The target is a DUF2623 domain-containing protein from Enterobacterales, possibly a single domain of it: MKNHFGDGILAGLQASTPQSMSDIRHYCDDYRRGYVCGYAHQRASLRGRQQAAFEAGQLCRRYGLMRDIVAEFFTDVSNPSLVAWFYAGYNQSP

The starting binder is a nanobody: DVQLVESGGGSVQAGGSLRLSCAASGRTSGIKIMAWFRQAPGKEREFVVAISRSSGSTSYADSVKGRFTISVDNAKDTVYLQMNSLKPEDTAVYYCAAFTRDSRLGRTSEYWGLGTQVTVSS

This is the structural model for those sequences.
Amino acid sequence: MKNHFGDGILAGLQASTPQSMSDIRHYCDDYRRGYVCGYAHQRASLRGRQQAAFEAGQLCRRYGLMRDIVAEFFTDVSNPSLVAWFYAGYNQSP
Amino acid sequence: DVQLVESGGGSVQAGGSLRLSCAASGRTSGIKIMAWFRQAPGKEREFVVAISRSSGSTSYADSVKGRFTISVDNAKDTVYLQMNSLKPEDTAVYYCAAFTRDSRLGRTSEYWGLGTQVTVSS
Repeated sequence: MKNHFGDGILAGLQASTPQSMSDIRHYCDDYRRGYVCGYAHQRASLRGRQQAAFEAGQLCRRYGLMRDIVAEFFTDVSNPSLVAWFYAGYNQSP
Repeated sequence: DVQLVESGGGSVQAGGSLRLSCAASGRTSGIKIMAWFRQAPGKEREFVVAISRSSGSTSYADSVKGRFTISVDNAKDTVYLQMNSLKPEDTAVYYCAAFTRDSRLGRTSEYWGLGTQVTVSS
């Protein structure tokens, strides 16, 4: 089996804008989870970690991913509030 | 579960080269991606490069393309970063990261090293 999770991470790390649902729907959940993770990491360098976590939550919901599995990407001991920003994005709270 | 230890950091003049190593130990069989990130003082940690362990496919930040090369020795669970044509803007703490997938639960995790300092003087 190919490394679909890793393929997703690589794609997300290079994305300037998130892939549309018309594109991402052709990929499995492992790819989509990797993509959200990679996108969030590169966005953190541009917009800060809180905004990146919020955007990741929005993508997680848009892509139909299980929120608790993706939320694990944001359980960072150095910033415990990041997971709260993730859930806020998932719930689309401004 | 996974420990990452960076080495090879140091000081160099602009135009010089450094080679970083990151050795992974522990439960390394689940590692899917190994990557380098860096953090300059007062800035957020930024992506540098990543490599897939299975395919060898890579992704580089635009700022390092053509100057930095990642490679992996899967037998030693070690990733290398060859940094050429270094600029003062490359000055940062460089962190090794591993992205894993736990096949038992389908969970994903990320692990980070403590970092190694790279200083490029003009």

Numbering runs sequentially along each chain, not by an antibody scheme. Every structure and every effect on binding here comes from computation rather than experiment.

The nanobody sits against a mostly helical surface. CDR1 and CDR2 cover the target's Asn3 to Gln14, while CDR3 reaches target Phe5, Asp30, His41 and Glu72. The framework also contributes, with Phe37 and Trp112 against target His41 and Phe47 against target Leu13.

Problem: Ile33 in CDR1 packs against target Gly6, Ile9 and Leu10. What does I33Y do?

Solution: It is predicted to diminish binding, and no reliable pose emerges. Tyrosine is probably too large to lie so close to the helix.

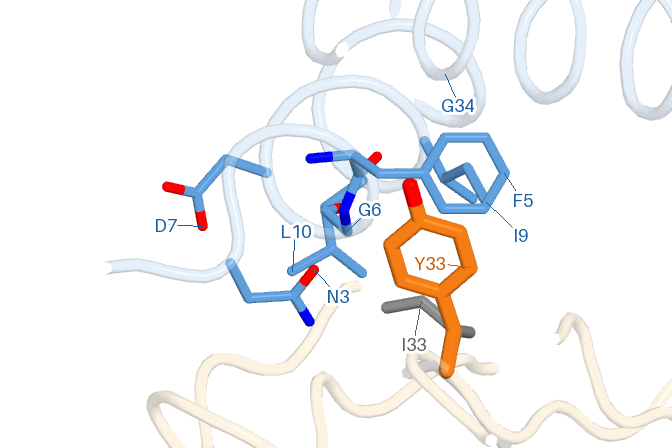
I33Y overlaid on the earlier pose near target Gly6, Ile9 and Leu10, with the old side chain gray, the new one orange and target residues blue. These views use one predicted model apiece and draw its polar contacts as dashes; the description keeps to bonds found in a majority of the models.

Problem: Lys32 in CDR1 rests on target Asn3 and Phe5, and its backbone hydrogen-bonds to Asn3. Ser57 in CDR2 grazes target Leu10, while Ser103 and Leu105 in CDR3 have no steady partner. How does K32L+S57N+S103L+L105G fare?

Solution: Computed binding goes down, and the placement becomes uncertain. Lys32 has the most contact to lose, but no single mutation can be blamed.

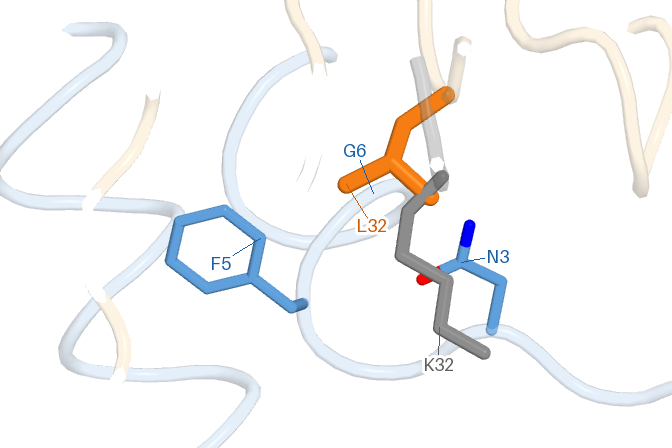
K32L beside target Asn3, Phe5 and Gly6.

Problem: Ser54 in CDR2 brushes target Asn3, and Phe99 in CDR3 packs against target Ile9, Cys37 and His41. What follows from S54H+F99Y?

Solution: This variant is predicted to bind worse and has no dependable pose. The tyrosine hydroxyl may suit a largely nonpolar site poorly, or histidine may crowd the CDR2 turn.

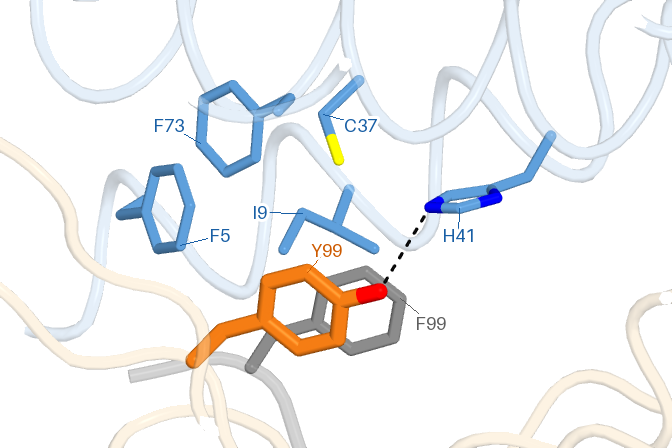
F99Y among target Ile9, Cys37 and His41.

Problem: What does I33F do to Ile33's fit against target Gly6, Ile9 and Leu10?

Solution: The mutation is computed to be unfavorable, leaving the pose unresolved. Phenylalanine lacks tyrosine's hydroxyl, so the ring's bulk is the likely shared difficulty.

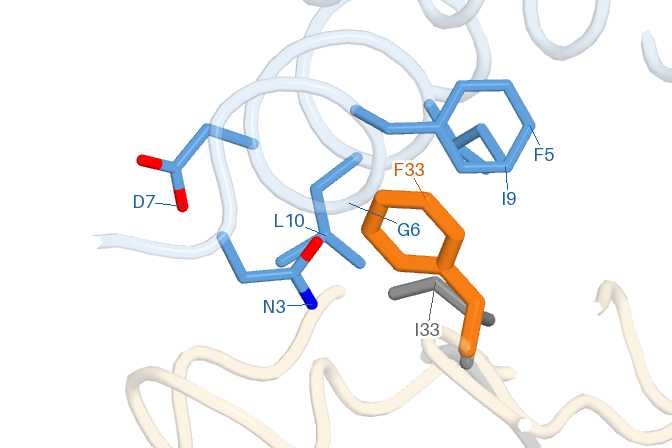
I33F overlaid on the earlier pose near target Gly6, Ile9 and Leu10.

Problem: Ser59 in CDR2 touches target Leu10 and hydrogen-bonds to target Gln14. What is the effect of S59R?

Solution: The variant is expected to be a weaker binder and cannot be placed reliably. A long, charged arginine probably cannot reproduce serine's short-range hydrogen bond.

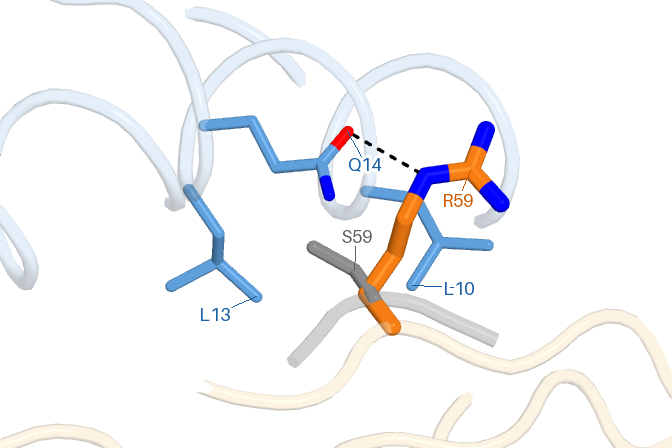
S59R beside target Leu10, Leu13 and Gln14.

Problem: In CDR2, Ala50 lightly touches target Leu10 and Leu13, and Ser52 hydrogen-bonds to target Asn3. How does A50M+S52P compare?

Solution: It is predicted to bind worse, with no trustworthy pose. Methionine may overfill the space, or proline may distort the backbone entering the loop.

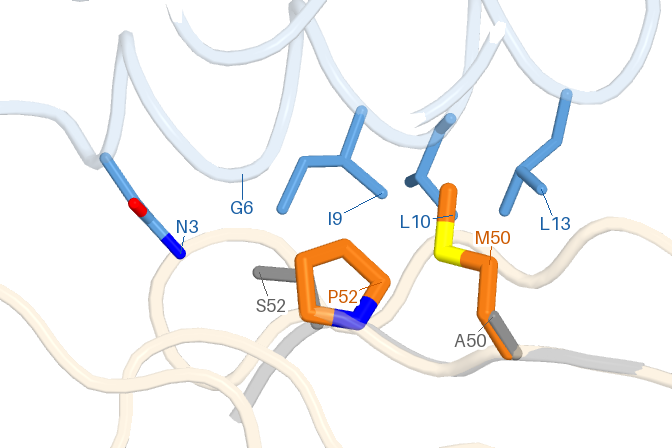
A50M+S52P overlaid on the earlier pose near target Asn3, Leu10 and Leu13.

Problem: Phe99 lies against target Ile9, Cys37 and His41. What happens with F99L?

Solution: Computed binding goes down and the pose is uncertain. Leucine remains hydrophobic but probably covers less of this site than a flat ring does.

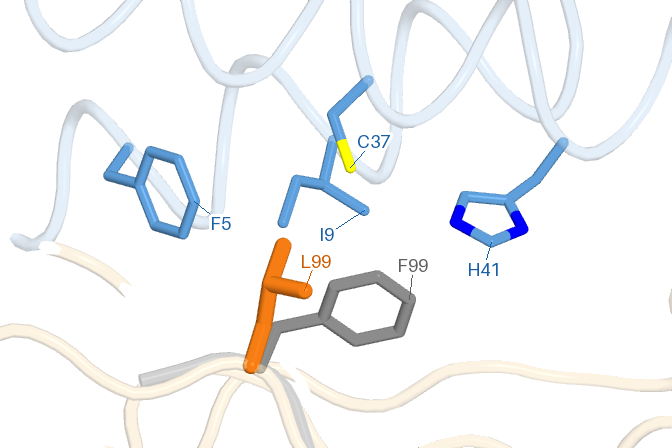
F99L overlaid on the earlier pose near target Ile9, Cys37 and His41.

Problem: Ile33 contacts target Gly6, Ile9 and Leu10, while Ser55 in CDR2 has no steady partner. What does I33V+S55N do?

Solution: The pair is predicted to boost binding and is carried forward as the best design so far. Val33 keeps all three contacts, and Asn55 just reaches target Asp7. Binder Ser54 now packs on target Asn3, while framework Glu44 leaves target Gly48. The smaller valine may let the loops settle closer, though the two mutations cannot be separated.

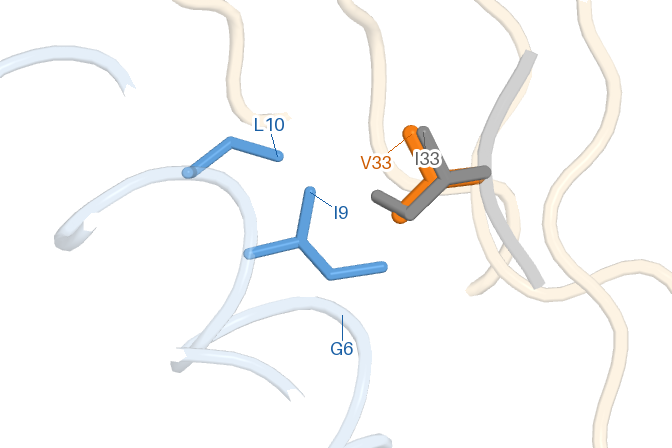
I33V against target Gly6, Ile9 and Leu10.

Problem: Val33 now occupies the patch formed by target Gly6, Ile9 and Leu10. How does V33E fare?

Solution: It is computed to be strongly unfavorable, and no clear pose is found. Burying a carboxylate on this nonpolar patch, with target Asp7 nearby, is probably costly.

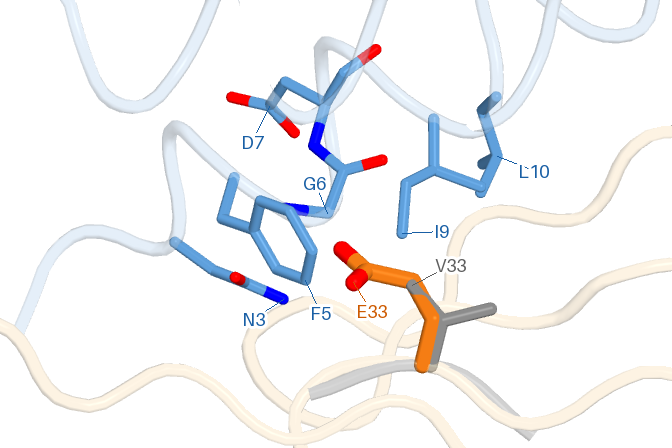
V33E overlaid on the earlier pose near target Gly6, Asp7, Ile9 and Leu10.

Problem: Arg107 in CDR3 forms a salt bridge with target Glu72. What does R107E do?

Solution: Computed binding goes down sharply, with no settled pose. Reversing the charge likely replaces attraction with repulsion.

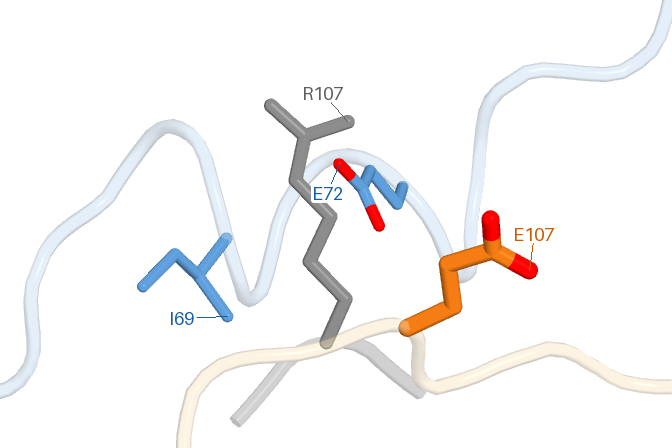
R107E overlaid on the earlier pose near target Ile69 and Glu72.

Problem: What happens when F99I replaces the ring that meets target Ile9, Cys37 and His41?

Solution: The variant is expected to be a much weaker binder, and its placement is unreliable. Together with the leucine result, this suggests that the site needs aromatic shape as well as hydrophobicity.

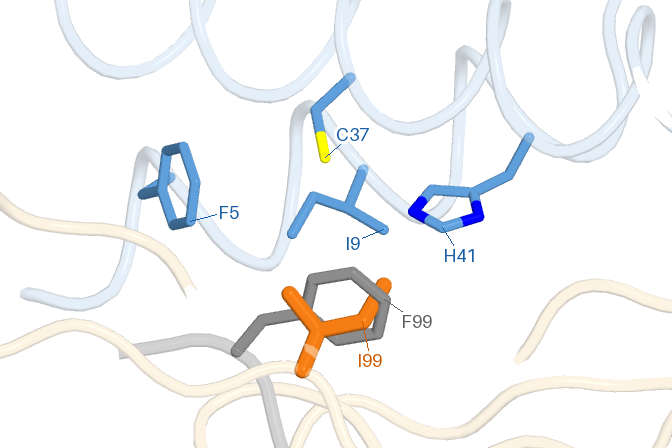
F99I among target Ile9, Cys37 and His41.

Problem: Ser52 hydrogen-bonds to target Asn3, and Ser54 packs on it. Leu105 has no steady partner, and Thr108 in CDR3 touches target Phe5 and Phe73. What follows from S52Y+S54E+L105Y+T108I?

Solution: The set is predicted to diminish binding greatly and yields no convincing pose. All four side chains grow, so crowding is plausible, but its source is unclear.

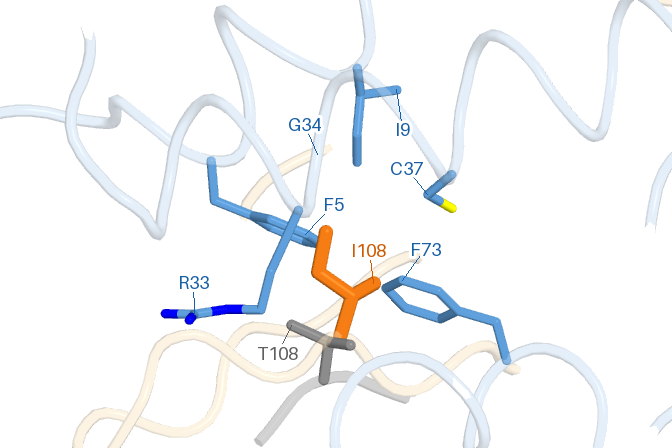
T108I overlaid on the earlier pose near target Phe5, Ile9 and Phe73.

Problem: Ser54 packs on target Asn3. What is the effect of S54G?

Solution: This variant is predicted to bind far better and becomes the best design so far. Gly54 only skims target Met1, but binder Arg53 gains a backbone hydrogen bond to target Asn3, and binder Ser52 now packs on target Leu10. Glycine's small size and flexibility probably let the turn seat its neighbors better.

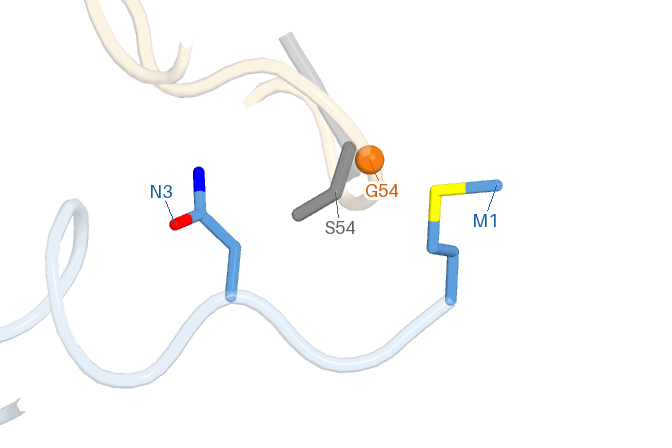
S54G beside target Met1 and Asn3.

Problem: Ser52 hydrogen-bonds to target Asn3 and packs on target Leu10, which Ser57 grazes. In CDR3, Thr100 brushes target Phe5, and Arg107 is now only in marginal contact with target Glu72. How does S52A+S57N+T100V+R107I fare?

Solution: Computed binding goes up, making this the best design so far. Ala52 trades the hydrogen bond for packing on target Gly6 while keeping Leu10, and Asn57 hydrogen-bonds to target Asp7. Val100 and Ile107 remain peripheral. Binder Ser59 gains a hydrogen bond to the backbone of target Leu10, and binder Thr108 loses target Phe5. The CDR2 contacts may explain the gain, but no mutation is isolated, and S57N also appeared in an earlier unfavorable set.

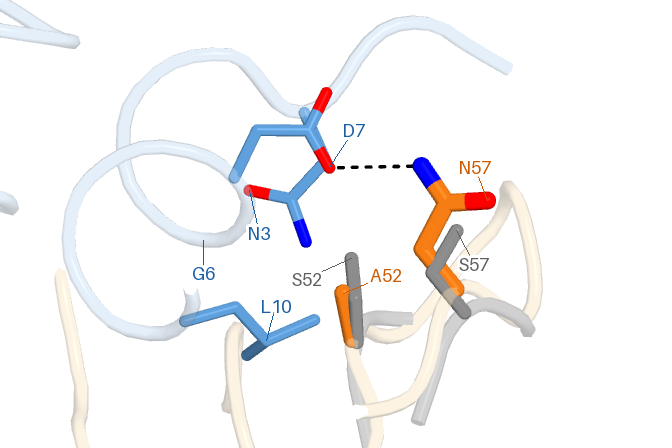
S52A+S57N near target Gly6, Asp7 and Leu10.

Problem: Gly54 skims target Met1, and Ile107 brushes target Glu72. What does G54S+I107T do?

Solution: The pair is computed to be highly unfavorable. Ser54 packs on target Met1 and Thr107 stays marginal, so the contacts do not explain the drop. The earlier S54G result points toward the loss of glycine, although I107T may contribute.

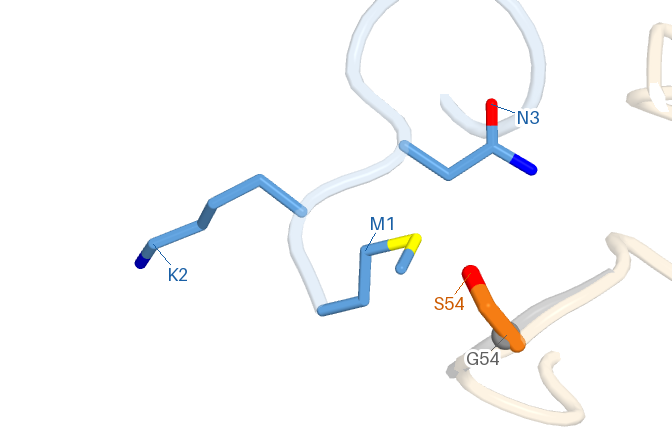
G54S beside target Met1, Lys2 and Asn3.

Problem: Ala52 packs on target Gly6 and Leu10. Thr108 hydrogen-bonds to target Glu72, including through the backbone, and rests on target Phe73. How does A52Y+T108W compare?

Solution: It is predicted to bind much worse and has no reliable pose. Either large ring could crowd a site that held a small residue, and tryptophan also removes threonine's hydroxyl.

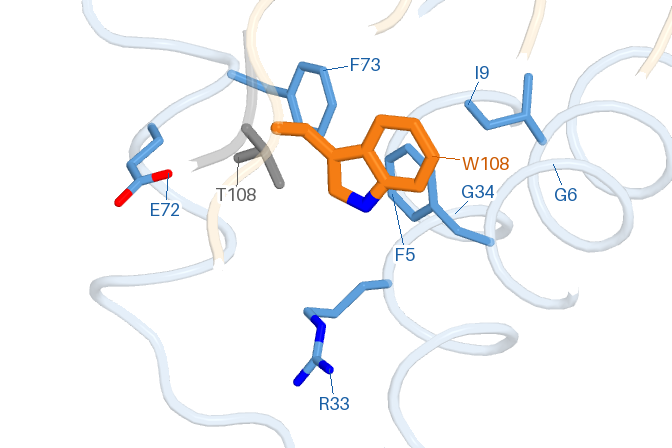
T108W overlaid on the earlier pose near target Phe5, Glu72 and Phe73.

The best design overall carries I33V+S52A+S54G+S55N+S57N+T100V+R107I. It has a confidently modelled interface and is expected to be a far stronger binder than the starting nanobody.

Its sequence is: DVQLVESGGGSVQAGGSLRLSCAASGRTSGIKVMAWFRQAPGKEREFVVAIARGNGNTSYADSVKGRFTISVDNAKDTVYLQMNSLKPEDTAVYYCAAFVRDSRLGITSEYWGLGTQVTVSS

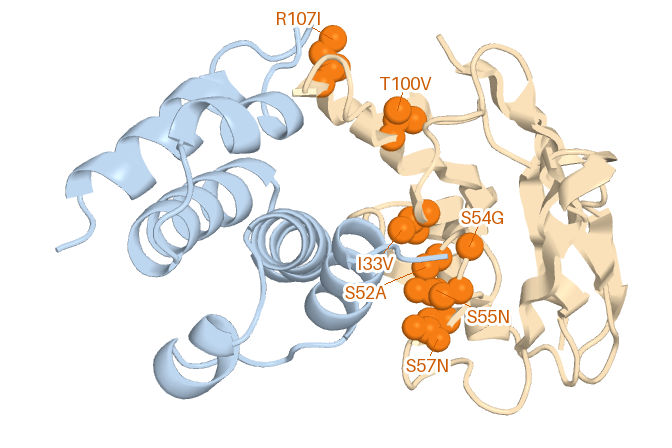
The final complex, with the target pale blue, the binder pale orange and side chains that differ from the start shown as orange spheres.

Against this target, the predictions favor compact side chains over the helix bearing Gly6, Ile9 and Leu10: a small branched hydrophobe at binder position 33 and a small residue at 52. They most clearly favor glycine at 54 and phenylalanine at 99, whose ring lies on target Ile9 and His41.

Polar contacts surround this core. In the final model, binder Asn55 and Asn57 hydrogen-bond to target Asp7, Ser59 to target Gln14, and Thr108 to target Glu72, while the backbones of Lys32 and Arg53 hold target Asn3. The binder's Arg101 pairs with target Asp30, and its Phe37, Glu110 and Trp112 meet target His41, though these four positions were never varied.

The predictions disfavor rings or a negative charge at binder position 33, leucine or isoleucine at 99, arginine at 59, and an acid at 107 facing target Glu72. Bulky residues at 52, 54 and 108 also look risky, but they were tried only in combination.